# Side-chain replacements in a minibinder against a bacterial VOC family protein

The target is a bacterial VOC family protein: MTFKKLDHIAIVVANTDEALKLYRDVLGLPVRFSQVLEDQNVRLTHLDMGNADLQLVEPLVDDHPLQKALAERGEHLHHFCFYVDSVEEMIATTLPSMGVPSRDAQPRSGPNGRQTAFIDPANTHNVLIEITSDTES

The starting minibinder is: NVRLRFVRRLLRRYPKNKVLRRMLRRLRRLIEDDDDDDDDRVAAYLSYMSGYIYWRGPDDDADLVADLRDFLDYYFARYQ

A model of the two together, with the target as the first chain:
Amino acid sequence: MTFKKLDHIAIVVANTDEALKLYRDVLGLPVRFSQVLEDQNVRLTHLDMGNADLQLVEPLVDDHPLQKALAERGEHLHHFCFYVDSVEEMIATTLPSMGVPSRDAQPRSGPNGRQTAFIDPANTHNVLIEITSDTES
Amino acid sequence: NVRLRFVRRLLRRYPKNKVLRRMLRRLRRLIEDDDDDDDDRVAAYLSYMSGYIYWRGPDDDADLVADLRDFLDYYFARYQ
Repeated sequence: MTFKKLDHIAIVVANTDEALKLYRDVLGLPVRFSQVLEDQNVRLTHLDMGNADLQLVEPLVDDHPLQKALAERGEHLHHFCFYVDSVEEMIATTLPSMGVPSRDAQPRSGPNGRQTAFIDPANTHNVLIEITSDTES
Repeated sequence: NVRLRFVRRLLRRYPKNKVLRRMLRRLRRLIEDDDDDDDDRVAAYLSYMSGYIYWRGPDDDADLVADLRDFLDYYFARYQ
């Protein structure tokens, strides 16, 4: 099945170091990596849950779109992400054929050389679902 | 010069959207200061604007996202 592997569940946080006091220090989830994506103005931090990652997403500038979400809803579950064989193939062929096209026409660079894309939430009951793959060669 | 006229037109179309206006003013400044060697800074900022689209809310800023996407599509079709 195309979507059988969960890669991560993402939480929008106001401050990564404060969130780590709960997730790493109290709940005992070790950090796998933490990375700033400068072109997206977010810090992404992945914690190992054994069978998937918990991803913390921190917006780094005051006018970031996630700041409005934080102001209105507080810290919250933002999306979950499936690992797929090819984000490009999913955008071009597979998702449209299923009636759940991607939100954008092009993949985005994710952490560690991965590609990412969101499925258009208009077709997934307003649940934001991401897909990711390793970069194809 | 054509890029500056296009950005100035967008600024007039969106007098209320503080986020878009800040982005367009910064892009204008980069274009005004641009020598041929500095096109990389304009390209980097266009990439930042694309990242903003990626993290947008489901229904928030729909007019901003539509116009930002239209600008980026037009720019890349014309100047790539």

All structures and effects described here come from computational prediction, not measurement.

## Helix 3 and the loop after it

Y52->E + D60->F makes for a worse predicted binder than the start. Binder Y52, in helix 3, rests on target P65, while D60, in the following loop, forms a salt bridge with target K68. The new side chains cannot be placed reliably. Losing either the ring against proline or the charge pair could be responsible.

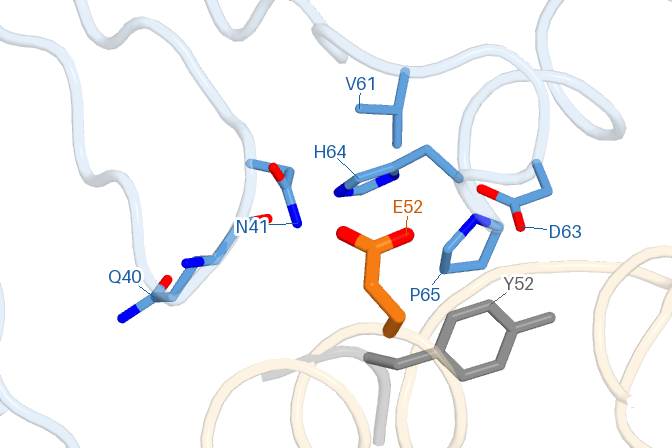
Y52->E overlaid on the earlier pose near target D63, H64 and P65, with the old side chain gray, the new one orange and target residues blue. Each close-up shows one of several predicted models, with close polar atoms joined by dashes; only those that persist from model to model count as bonds in the text.

Y48->K + I53->R: a worse binder in the prediction. In helix 3, Y48 only grazes target D39, N41, V61 and D63, and I53 brushes target D104. Positive charges might seem suited to these acidic neighbors, but no dependable pose emerges, and the old contacts don't explain the loss.

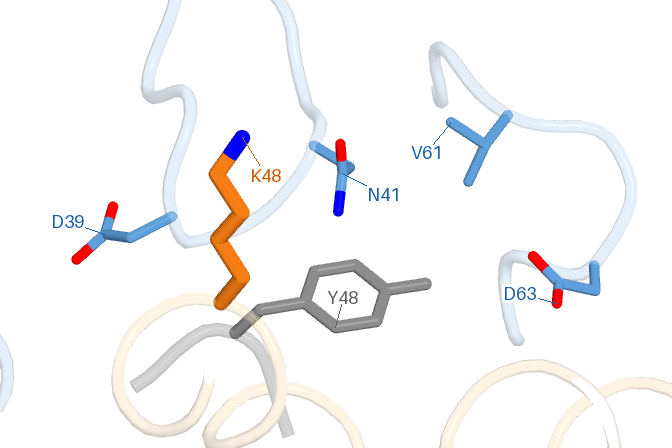
Y48->K overlaid on the earlier pose, with target D39, N41, V61 and D63.

With S50->Q + R56->Q, predicted target engagement is comparable to the best design so far, still the start. Binder Q50 hydrogen-bonds to and packs against target R108, where serine made a backbone hydrogen bond. Binder Q56 loses arginine's salt bridge with target D104, keeps the backbone bond to target R103 and reaches target P65. Binder S47 also gains a hydrogen bond to target D39. Gains and losses may cancel.

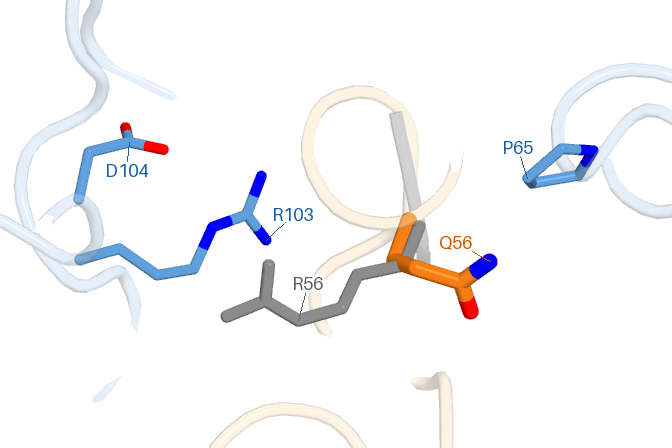
R56->Q with target P65, R103 and D104.

Relative to the best design so far, Y52->W makes the modelled interaction neither stronger nor weaker. Tryptophan lies against target P65 as tyrosine does, so the larger ring seems to add nothing useful.

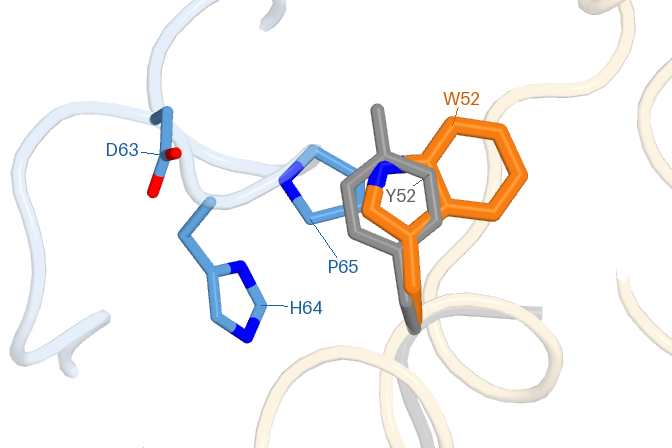
Y52->W beside target D63, H64 and P65.

D60->G yields a binder expected to grip the target less firmly. Glycine cannot keep aspartate's salt bridge and packing with target K68, and it may loosen the loop. Those costs plausibly outweigh removing a like charge near target E72, though the new pose is uncertain.

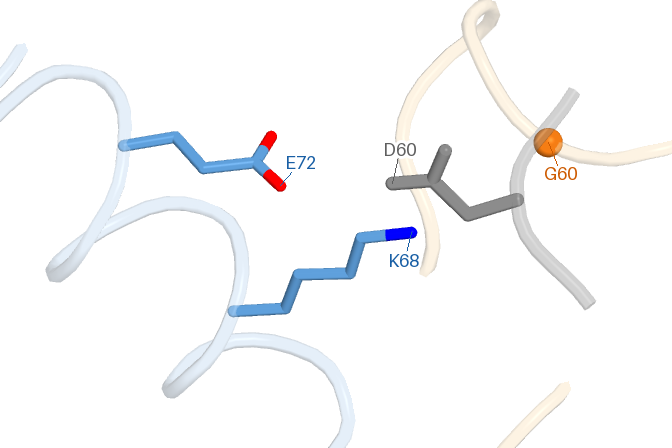
D60->G with target K68 and E72.

Y54->F makes for a worse computed binder. Binder Y54, in helix 3, packs against target R108, A117 and F118 and hydrogen-bonds to target T116 and E130. The design has no trustworthy pose, but only the hydroxyl is removed, which suggests that its hydrogen bonds matter.

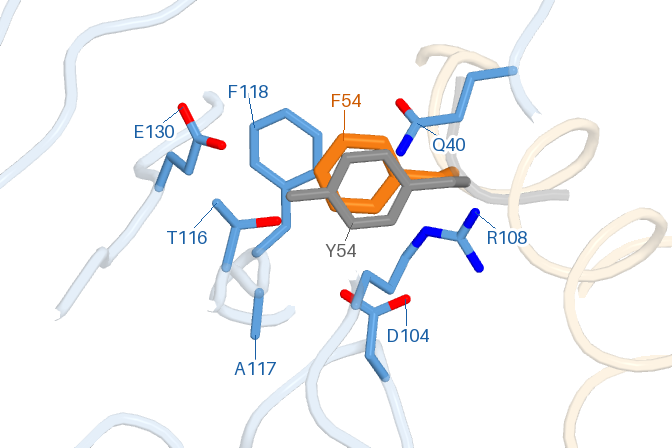
Y54->F among target R108, T116, A117, F118 and E130.

L46->V + Y48->R: no change in predicted binding. Binder L46 has no consistent target contact, and Y48 only skims the patch around target D39. Arginine could pair with an acid there, but the pose is too uncertain to tell. Neither replacement is kept.

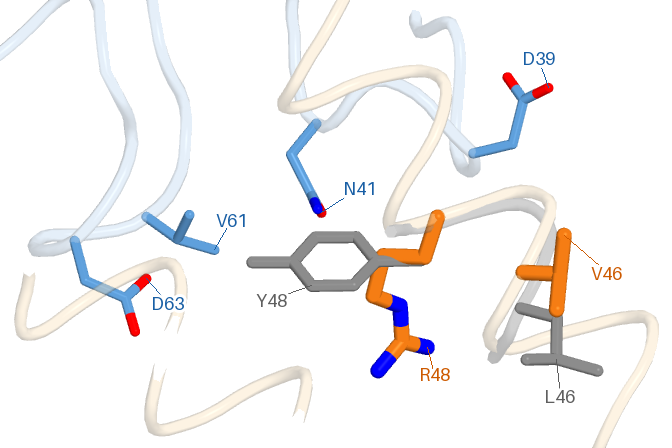
L46->V + Y48->R with target D39, N41, V61 and D63.

Y54->L reduces predicted target engagement relative to the best design so far. Leucine offers neither the flat ring that lies against target R108, A117 and F118 nor a hydroxyl for target T116 and E130. Its placement is unresolved, but hydrophobic bulk alone appears insufficient.

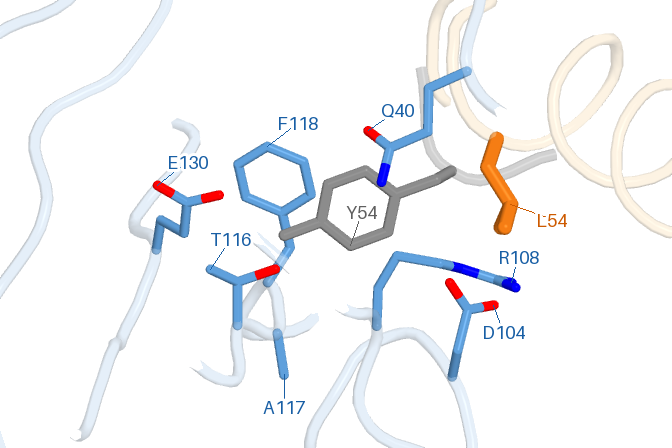
Y54->L overlaid on the earlier pose, with target R108, T116, F118 and E130.

R56->I + R69->K leaves the computed interaction about as strong as before. Both binder arginines, in the loop and helix 4 respectively, form salt bridges with target D104. The new contacts are unclear, though lysine retains a positive charge. Arginine itself seems dispensable at both positions.

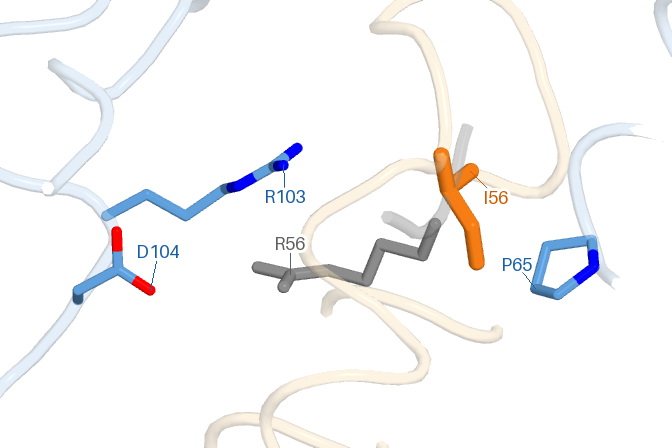
R56->I near target P65, R103 and D104.

R56->Y yields a binder predicted to hold on about as firmly. Tyrosine keeps the backbone bond to target R103 and lies against target P65, while binder Y52 gains packing with target H64 and a hydrogen bond to the backbone of target D63. These gains, with less repulsion from R103, may offset the lost salt bridge to target D104.

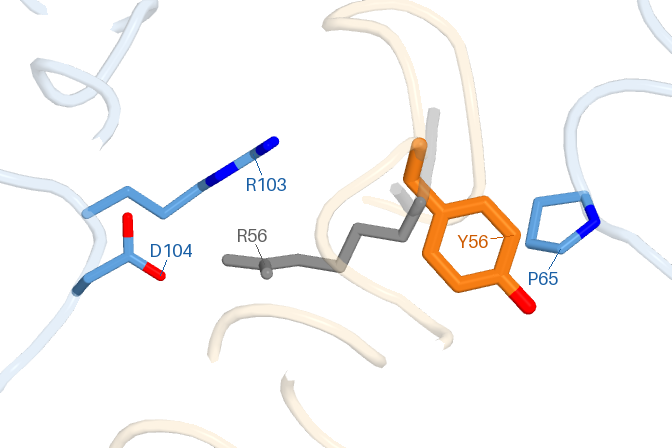
R56->Y with target P65, R103 and D104.

## Helix 2 and the end of helix 3

R22->S + G57->I makes for a poorer binder in the model, with no reliable pose. Serine removes the salt bridge from helix 2 to target D63. Isoleucine may strain the loop where glycine makes a backbone hydrogen bond to target R103. The two effects cannot be separated.

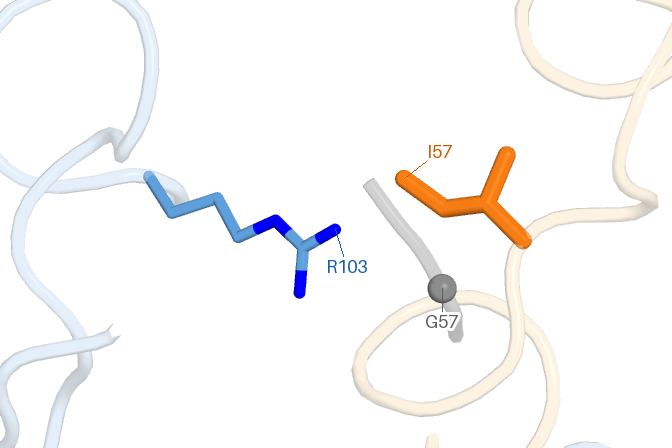
G57->I overlaid on the earlier pose beside target R103.

Y52->F: essentially no change in expected binding. Phenylalanine could cover target P65 as tyrosine does, although its position is uncertain. Together with the tryptophan result, this suggests that an aromatic ring suffices here without the hydroxyl.

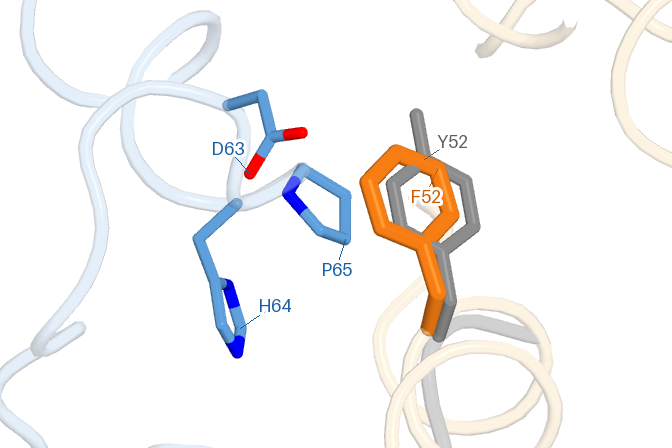
Y52->F near target D63, H64 and P65.

With W55->L, modelled engagement falls below that of the best design so far. Binder W55 nestles among target V42, L44, V57, H64, L66, H78 and H79 and hydrogen-bonds to target Q40. Leucine gives no convincing pose. Its side chain cannot make that bond and is probably too small to fill the pocket.

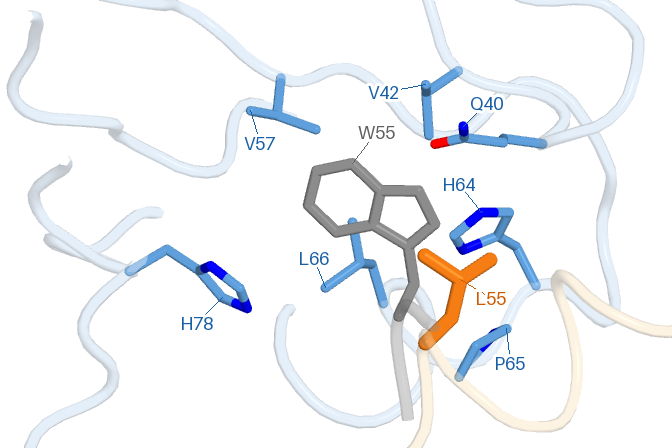
W55->L overlaid on the earlier pose among target Q40, V42, V57, H64, L66 and H78.

Relative to the best design so far, S50->A + R56->M makes the predicted interaction stronger, and both replacements are carried forward. Binder A50 only brushes target R108, giving up the backbone hydrogen bond. Binder M56 packs against target P65 and keeps the backbone bond to target R103, shedding both the like charge near R103 and the salt bridge to target D104. Binder D59 gains a salt bridge with target R73.

A flexible, nonpolar methionine may suit the proline surface. However, glutamine and tyrosine also reach it in designs that do not improve, and neither replacement is tested alone, so the credit belongs to the pair.

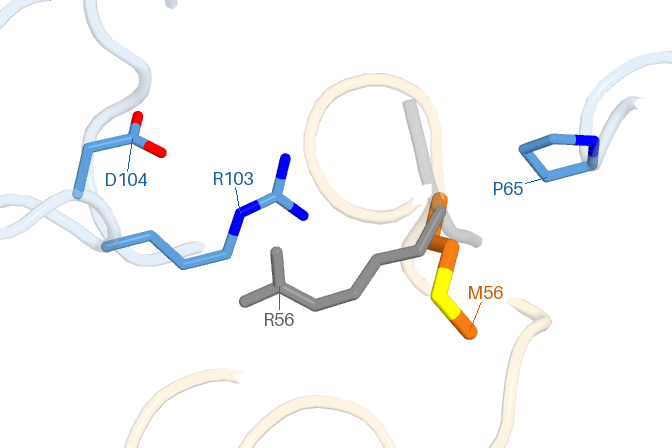
R56->M with target P65, R103 and D104.

## Helix 3 against target R103 and D39

Y54->L, now on the design carrying A50 and M56, yields a binder predicted to grip far less firmly. Here binder Y54 has its earlier contacts plus packing against target D104 and hydrogen bonds involving the backbone with target R103 and A117. Leucine again cannot be placed with confidence. The larger loss may reflect this richer network, and tyrosine stays.

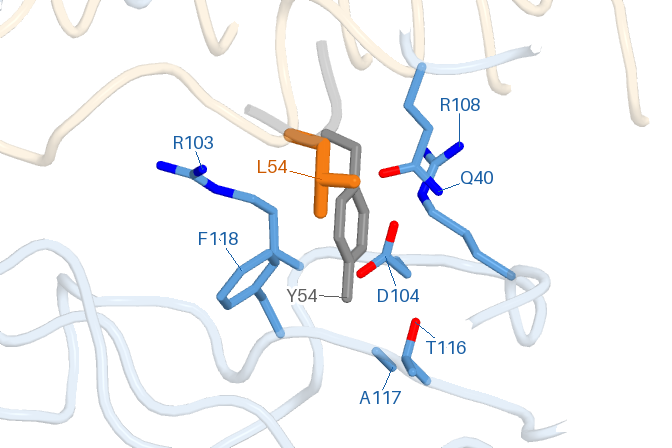
Y54->L among target R103, D104, R108, T116, A117 and F118.

I53->Y makes for a better predicted binder and is kept. Isoleucine hardly reaches target R103, whereas tyrosine packs against it and hydrogen-bonds to both its side chain and its backbone. Binder P58 also settles against target P121. A ring with a polar tip probably suits arginine, which offers both a flat surface and hydrogen-bond donors.

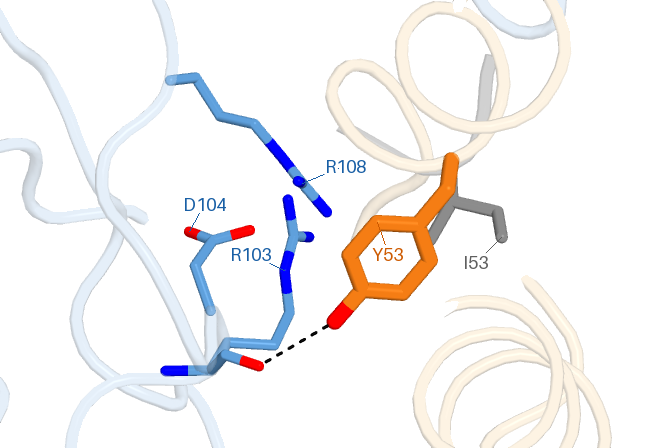
I53->Y with target R103, D104 and R108.

Y48->R: a better computed binder than the best design so far, so it is carried forward. Tyrosine only skims target D39 and N41, while arginine packs against D39 and forms a salt bridge with it, the likely source of the gain. The same replacement brought no benefit alongside L46->V. Either valine masked it or the intervening replacements help position the arginine.

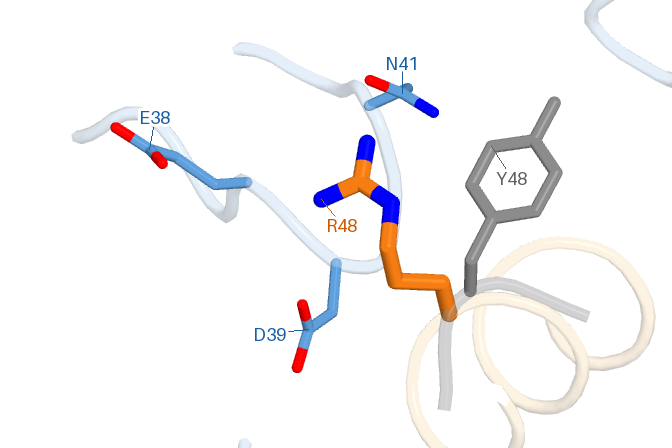
Y48->R beside target E38, D39 and N41.

## The whole interface

The best design overall carries Y48->R + S50->A + I53->Y + R56->M. It has a confidently modelled interface and is predicted to bind far better than the start.

Its sequence is: NVRLRFVRRLLRRYPKNKVLRRMLRRLRRLIEDDDDDDDDRVAAYLSRMAGYYYWMGPDDDADLVADLRDFLDYYFARYQ

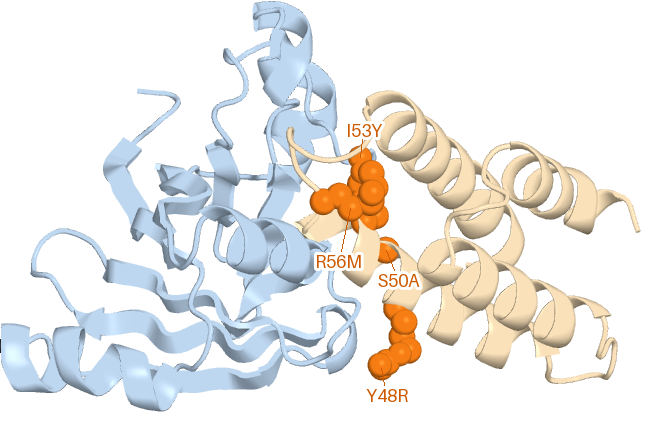
The final complex, with the target pale blue, the binder pale orange and side chains that differ from the start as orange spheres.

The predictions favor two aromatic anchors on binder helix 3: W55 in the pocket lined by target V42, L44 and L66, and Y54 with its hydroxyl toward target T116 and E130. Around them, they favor an aromatic ring at binder position 52 against target P65, tyrosine at 53 against target R103, and arginine at 48 opposite target D39, at least with the other retained replacements. Binder position 56 tolerates varied side chains, and methionine paired with alanine at 50 does best.

At the edges, the final model pairs binder R22, D59 and R69 with target D63, R73 and D120, respectively. The predictions argue against leucine at either anchor, phenylalanine at 54 and glycine at 60. They also disfavor Y52->E + D60->F, Y48->K + I53->R and R22->S + G57->I, though that evidence applies only to the pairs.